A nanobody against a response regulatory domain

The target is a response regulatory domain-containing protein from unclassified Acidobacteriota.

Target sequence: MDKKLPVLVVDDEESLLQVIREALEGYGYRVDTATNCRDALSQIRHTPYEMVILDLLLPDMNGFVLSQEIGRIRPRLKERILFISAVLFGQTTVDHLNAMGAGFLSKPFETTSLVQAVNRISGLTPTA

Starting nanobody, numbered sequentially along its chain: EVQLVESGGGLVQAGGSLRLSCVASGIIIGDHILAWYRQPPGNERDWVATIVEGLIFYADSVKGRFTVSRDNAKNTLYLQMNSLEPEDTATYYCWDFFDNIWGQGTLVTVSS

This is the structural model for those sequences.
């Protein structure tokens, strides 16, 4: 019996969380949400997630620090983090984020782009 | 391949200042996400600050006292520590997020 793990979305913009939830649920994903880093870490400690969608600008810490903490608690999640942000990064930074398998979407993004990124990351299987 | 080497640690009196350096090789620091962490004696590593392009993030405990900068020509990340307190005593590490590489650390001791 095969059970699909949920996706965690971390962003302090609740209306965006609702949009992301509806988009991902429409494609069959189970979605949990958090509006701050403390709540996100609490959920990650208690629930195994397939991946995390993570805003870089959160009220209690930056998303890079949160991703480090996530990787410490759940090492398999380190390469399954999709970063989102309204910050415009240079192409080299974007390329590095994408090469890690973590991925990056600049806000605003199309929901189809979000779903495509989630499909890619959640479907990624390590090869020897 | 990728190597980070911290320096500049030492003994300093409370209220003093110290500047740490992290020299990188194998990467161009301006293209990477770098951080400072510290490990107080007998404790776990604590996050201090992160730099990505022109954005710098600080832990609440050091905000206003510590400043991160970099010199791309020298491929070096700096941590300027002012108004040092005994609780700032720790081994300070720089960290490369992309490569998950740590330096060997530099010890800072703040005496009362």
């Amino acid at each position: 019996m095969d059970k699909k793990l949920p996706v965690l979305v971390v962003d302090d913009e609740e209306s965006l969380l609702q949009v992301i939830r509806e988009a991902l649920e429409g494609y069959g994903y189970r979605v949990d949400t958090a509006t701050n880093c403390r709540d996100a870490l609490s959920q990650i400690r208690h629930t195994p997630y397939e991946m995390v969608i993570l805003d870089l600008l959160l009220p209690d810490m930056n998303g890079f620090v949160l991703s480090q903490e996530i990787g410490r608690i759940r090492p398999r999640l380190k390469e399954r983090i999709l970063f989102i942000s309204a910050v415009l990064f240079g192409q080299t930074t974007v390329d590095h984020l994408n090469a890690m398998g973590a991925g990056f979407l600049s806000k605003p993004f199309e929901t189809t782009s979000l779903v495509q990124a989630v499909n890619r990351i959640s479907g990624l299987t390590p090869t020897a | 391949e990728v190597q980070l080497v911290e320096s500049g640690g030492g003994l300093v009196q409370a209220g003093g200042s110290l500047r740490l350096s992290c020299v990188a090789s194998g990467i161009i620091i301006g293209d990477h996400i770098l951080a400072w962490y510290r490990q107080p004696p007998g404790n776990e590593r604590d996050w201090v600050a992160t730099i990505v392009e022109g954005l710098i993030f600080y832990a609440d405990s050091v905000k206003g006292r510590f400043t991160v900068s970099r010199d791309n020509a020298k491929n070096t990340l700096y941590l300027q520590m002012n108004s040092l307190e005994p609780e700032d005593t720790a081994t300070y590490y720089c960290w490369d997020f992309f490569d998950n590489i740590w330096g060997q650390g530099t010890l800072v001791t703040v005496s009362s």

All structures and outcomes here come from computation, not from experiment.

Given F97W, in the binder's CDR3 loop, binding is expected to improve. The phenylalanine rests against F64 and M100 of the target. Tryptophan keeps both contacts, extends to the target's F83, H96 and L97, and forms hydrogen bonds with S67, the backbone of F64 and, through its own backbone, Q68. The larger ring probably fills this mostly hydrophobic pocket more completely while offering a polar NH group. This variant becomes the incumbent, the design on which further substitutions are made.

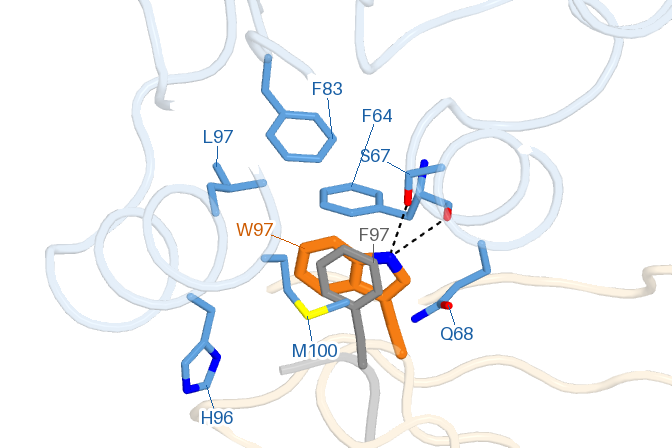
F97W, with the old side chain in gray, the new one in orange, and target residues F64, S67, Q68, F83, H96, L97 and M100 in blue. Each close-up shows one of several predicted models, with close polar atoms joined by dashes; the text follows the consensus of the predictions, so the two can differ.

With T50S and L55H introduced in CDR2, predicted affinity falls. Serine preserves the threonine's hydrogen bond to target N62, but histidine only grazes target V87, against which leucine packs. The binder's W97 also loses its hydrogen bonds to F64 and Q68. A polar ring may be a poor partner for valine, although the two substitutions cannot be judged separately.

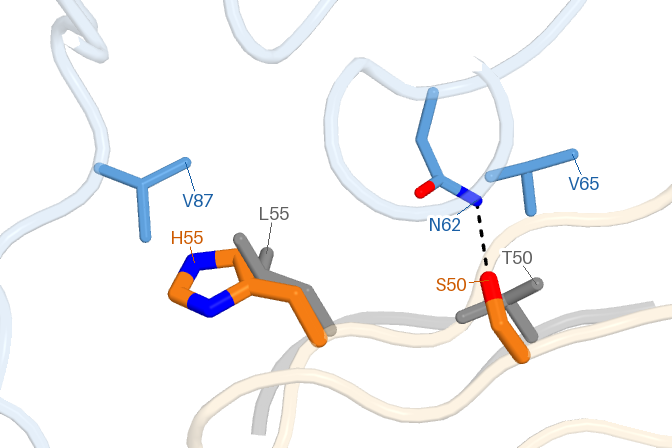
T50S and L55H with target residues N62, V65 and V87.

With I33V in CDR1 and N100D in CDR3, the binder likely ranks far above the incumbent, and both substitutions are carried forward. Valine, one carbon smaller than isoleucine, still lies against target F64. Aspartate forms a hydrogen bond with target Q68, where asparagine makes only a packing contact. The gain could reflect an easier fit beside F64, a carboxylate that accepts a hydrogen bond well, or both.

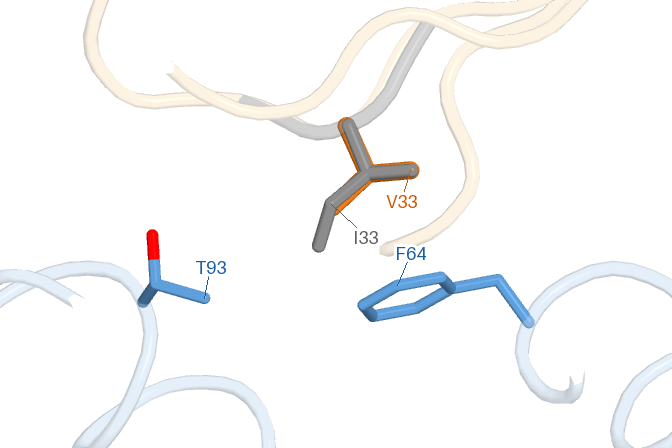
I33V with target residues F64 and T93.

Given L55M in CDR2 and W97F in CDR3, the model expects diminished binding. Methionine adds target F89 to the existing contact with V87. Phenylalanine, however, gives up the tryptophan's hydrogen bonds and its contacts with target H96 and L97. The first variant suggests that this reversal is responsible, leaving the methionine's own effect unknown.

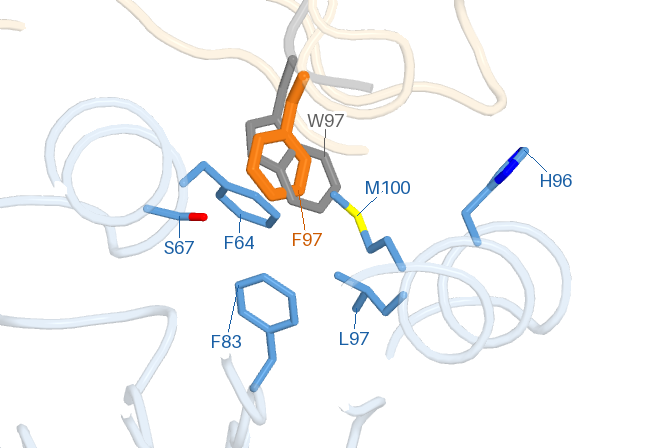
W97F among target residues F64, S67, F83, H96, L97 and M100.

With V33L introduced in CDR1, computed affinity falls sharply. Both side chains meet target F64, but elsewhere the binder's T50, W97 and F98 lose packing against N62, H96 and A99, respectively. Leucine is longer than valine and branches farther from the backbone, so it may nudge the surrounding interface out of register.

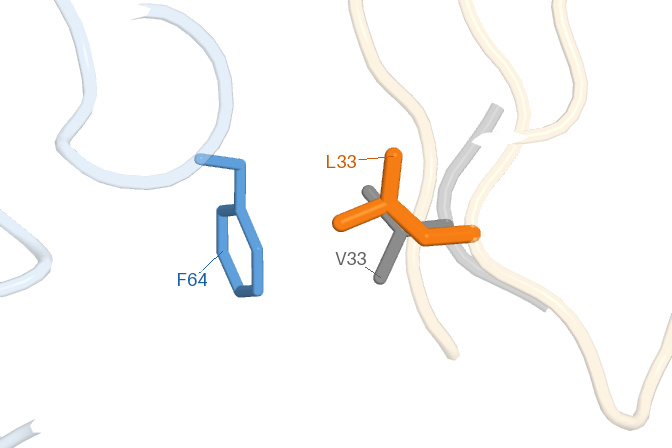
V33L beside target residue F64.

With T50N in CDR2, the variant likely ranks below the incumbent. Threonine both hydrogen-bonds to target N62 and packs against it, whereas asparagine retains only the hydrogen bond. Polarity alone appears insufficient here, and the compact, methyl-bearing shape of threonine may matter too.

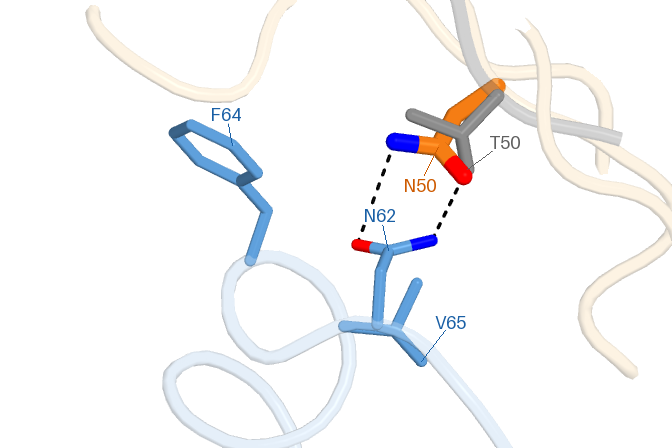
T50N with target residues N62, F64 and V65.

Given F98S in CDR3, weaker binding is expected. The phenylalanine covers H96, A99 and M100 on a target helix. Serine touches only H96, to which it also forms a hydrogen bond. Neither this bond nor a new salt bridge from binder D100 to target K78 seems to repay the loss of nonpolar contact.

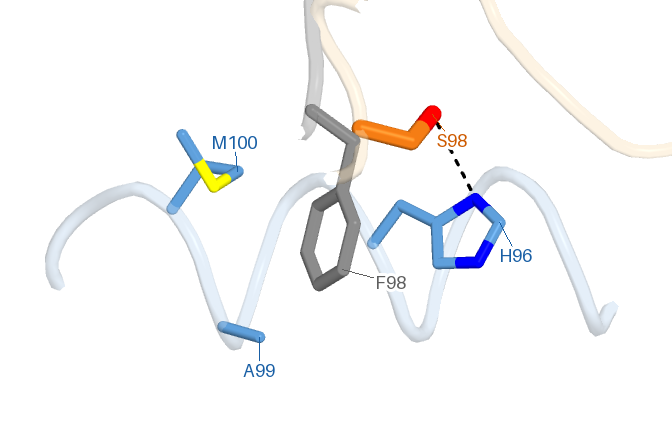
F98S with target residues H96, A99 and M100.

When V52W in CDR2 and F98K in CDR3 are introduced together, predicted affinity drops steeply. In the incumbent, V52 sits against target F64 and F89, and F98 covers its helical patch. The variant cannot be placed reliably on the target, so its contacts are unknown. Crowding by tryptophan and a lysine charge on a largely nonpolar surface are both plausible causes.

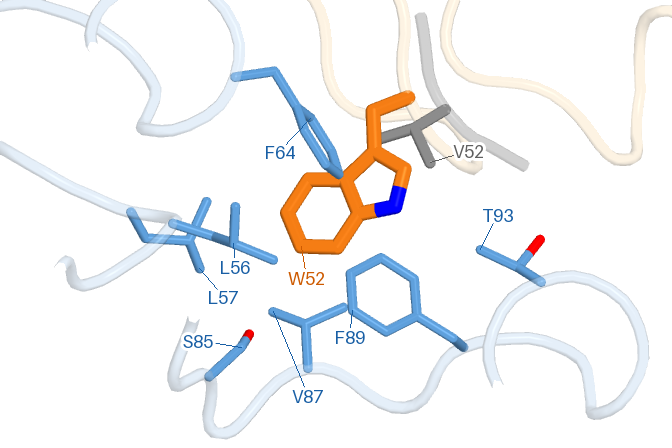
V52W with target residues including F64, V87, F89 and T93.

With E53L in CDR2, the binder likely ranks far below the incumbent. Glutamate lies against target F89 and forms hydrogen bonds with T93 and the backbone of G90. No dependable binding arrangement emerges for the leucine variant. Because the leucine side chain cannot form either bond, the result suggests that these polar links help anchor CDR2.

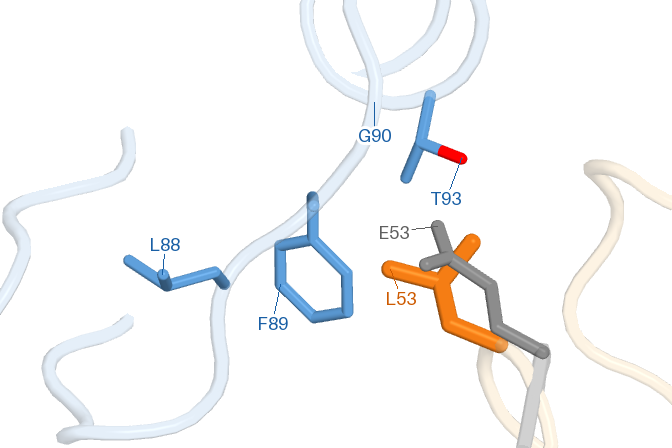
E53L with target residues L88, F89, G90 and T93.

Given F98W in CDR3, the model expects greatly diminished binding. Tryptophan meets the same target residues as phenylalanine, H96, A99 and M100, so the contacts do not explain the loss. The larger ring may simply fit this helical surface less comfortably.

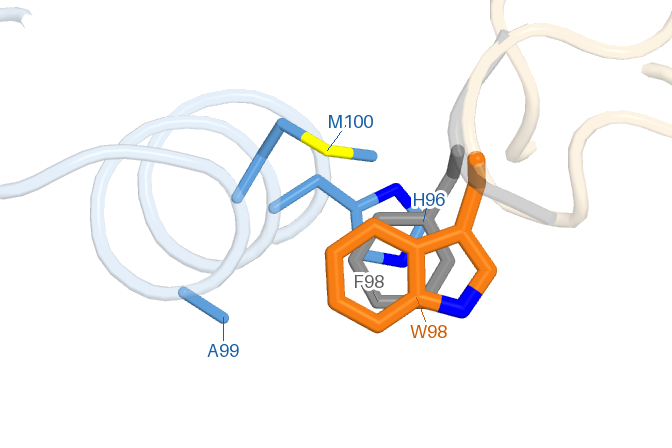
F98W beside target residues H96, A99 and M100.

With D31E introduced in CDR1, computed affinity holds steady, and the incumbent keeps its aspartate. Either acidic side chain rests on target T92. The extra methylene group preserves the charge and finds no new partner, which may be why it matters so little.

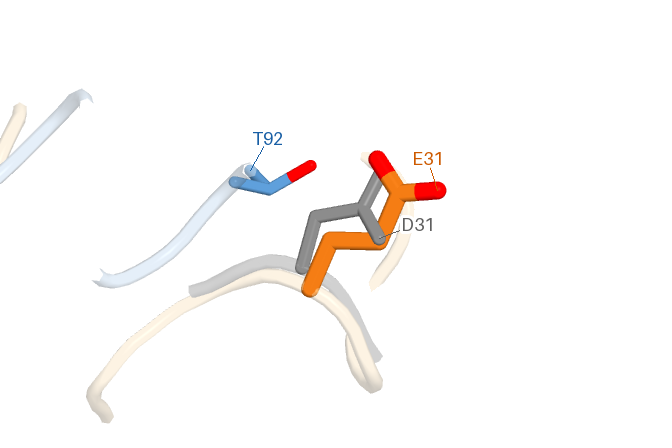
D31E beside target residue T92.

With W97F and D100N, both in CDR3, the variant likely ranks below the incumbent. Phenylalanine keeps target F64, F83 and M100 but loses H96, L97 and the tryptophan's hydrogen bonds. Asparagine merely brushes target Q68 and K78, without the aspartate's bond to Q68. Since the tryptophan is already favored on its own, this pairing does not establish what D100 contributes.

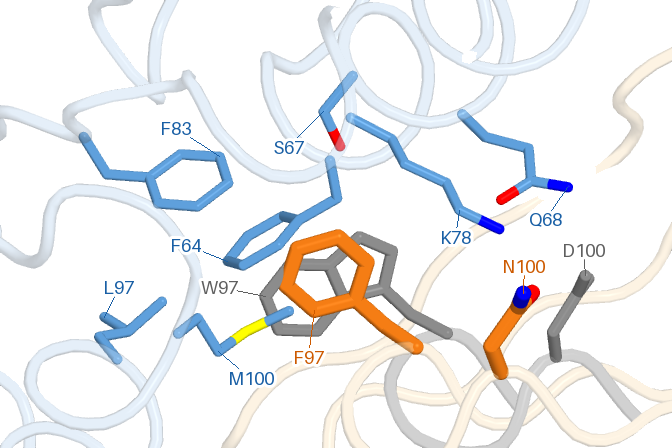
W97F and D100N with target residues including F64, S67, Q68, K78 and M100.

Given F57L in CDR2, binding is expected to be essentially unaltered, and the substitution is not adopted. Like phenylalanine, leucine contacts the target's loop residues L57 and N62. An aromatic ring is apparently dispensable at this position.

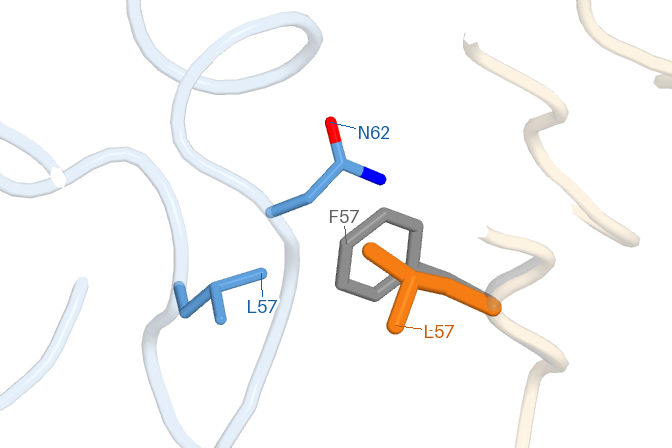
F57L on the binder with target residues L57 and N62.

With F57M introduced at the same site, predicted affinity rises, and the variant becomes the incumbent. Methionine stays against target N62 but loses the contact with target L57, so the contacts alone do not account for the gain. Its flexible, unbranched chain may settle against the loop with less strain.

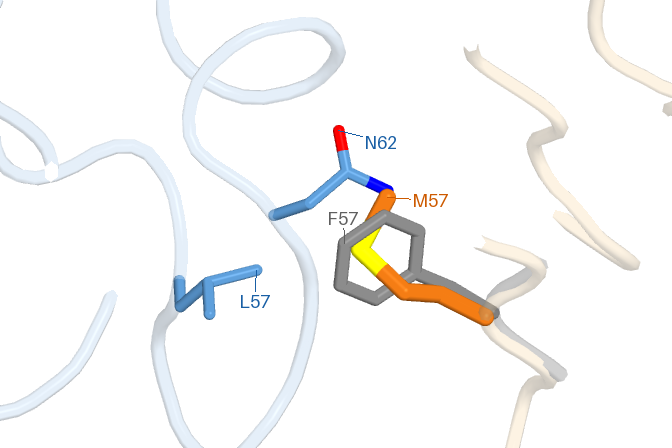
F57M on the binder with target residues L57 and N62.

With W97I in CDR3, the binder likely ranks far beneath the new incumbent. Isoleucine contacts target F64 and Q68, and its backbone forms a hydrogen bond with the latter. Gone are the contacts with target F83, H96, L97 and M100 and the hydrogen bonds to F64 and S67. A short, branched side chain probably leaves much of the pocket empty.

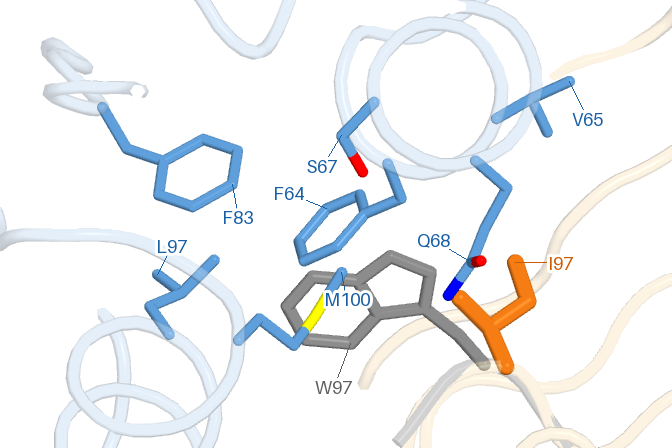
W97I among target residues including F64, S67, Q68, F83 and M100.

Given M57I in CDR2, the model expects weaker binding. Isoleucine keeps target N62 and regains target L57, yet the binder's W97 loses contact with target F83. Branching next to the backbone may make this residue less accommodating than methionine. Touching more of the loop does not by itself improve the prediction.

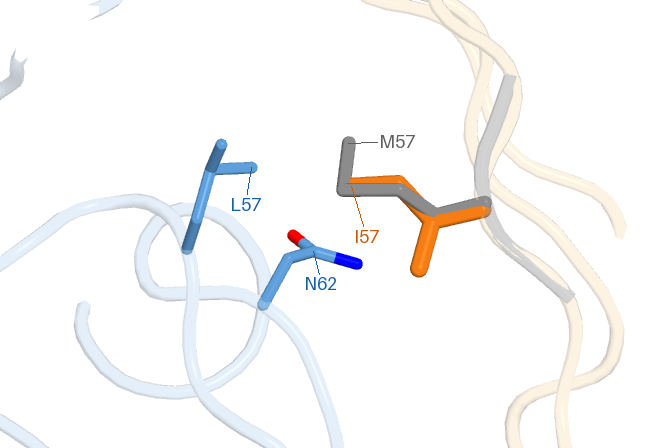
M57I on the binder with target residues L57 and N62.

With H32A in CDR1 and W97F in CDR3, modelled affinity falls. The histidine lies against target H96, whereas alanine finds no lasting partner. Phenylalanine again lacks the tryptophan's hydrogen bonds and its reach to target H96 and L97. Both substitutions thus withdraw contact from H96, but the cost of the alanine alone is unresolved.

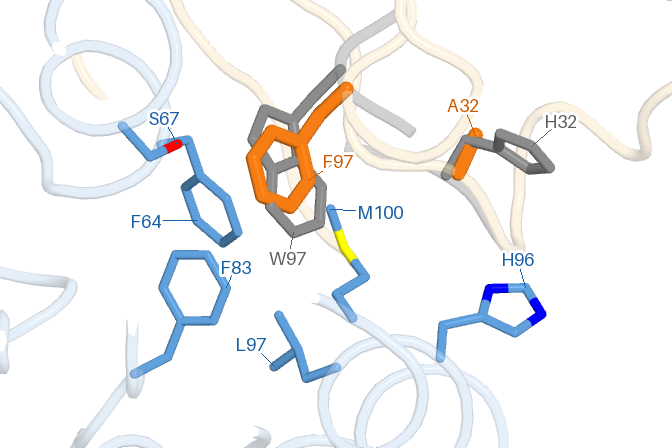
H32A and W97F with target residues F64, S67, F83, H96, L97 and M100.

With W97L in CDR3, the variant likely ranks far below the incumbent. Leucine retains only the packing against target F64 and M100, and new polar contacts from the binder's D31 and D100 do not compensate. Taken with the isoleucine and phenylalanine variants, this suggests that hydrophobicity is not enough and that the pocket prefers a broad, flat ring, ideally one that can donate a hydrogen bond.

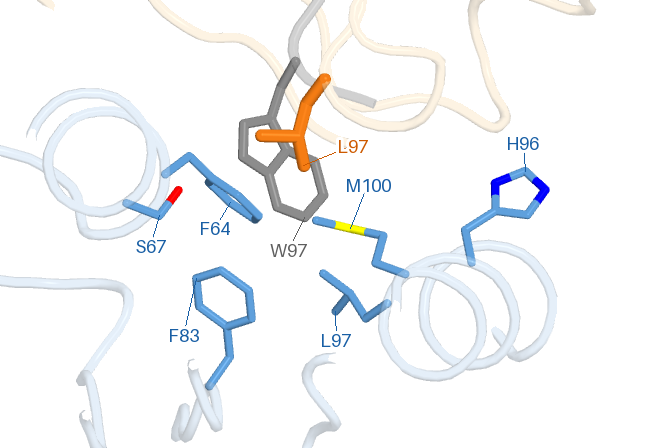
W97L among target residues F64, S67, F83, H96, L97 and M100.

The best design is therefore the incumbent established by F57M, which carries I33V, F57M, F97W and N100D. It is predicted to bind far better than the starting nanobody, and its interface is modelled with confidence.

Final sequence: EVQLVESGGGLVQAGGSLRLSCVASGIIIGDHVLAWYRQPPGNERDWVATIVEGLIMYADSVKGRFTVSRDNAKNTLYLQMNSLEPEDTATYYCWDWFDDIWGQGTLVTVSS

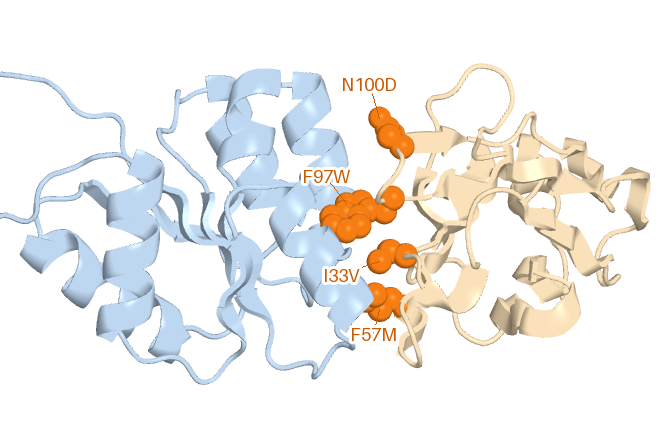
The final complex, with the target in pale blue, the binder in pale orange and the side chains that differ from the start as orange spheres.

Against this target, the predictions favor an aromatic pair in the binder's CDR3. Tryptophan at position 97 occupies the pocket formed by target F64, F83, H96, L97 and M100, with hydrogen bonds to S67 and the F64 backbone. Phenylalanine serves less well there, and leucine or isoleucine far less well. At position 98 the preference is for phenylalanine, over both the small serine and the larger tryptophan.

Around this pair, the predictions favor glutamate at binder position 53 for hydrogen bonds to target G90 and T93, and threonine at 50 and a flexible methionine at 57 against target N62. A compact valine at 33 suits target F64. Aspartate at 100 arrives together with that valine, but its separate value is uncertain, and in the final model Q68 forms a hydrogen bond with the binder's framework residue Y37 instead. The binder's H32, V52 and L55 are reasonable to retain, although each is varied only in combination, and position 31 accepts either acidic residue. The computed results argue most strongly against aliphatic residues at 97, extra bulk at 33 or 98, and trading the carboxylate at 53 for a nonpolar side chain.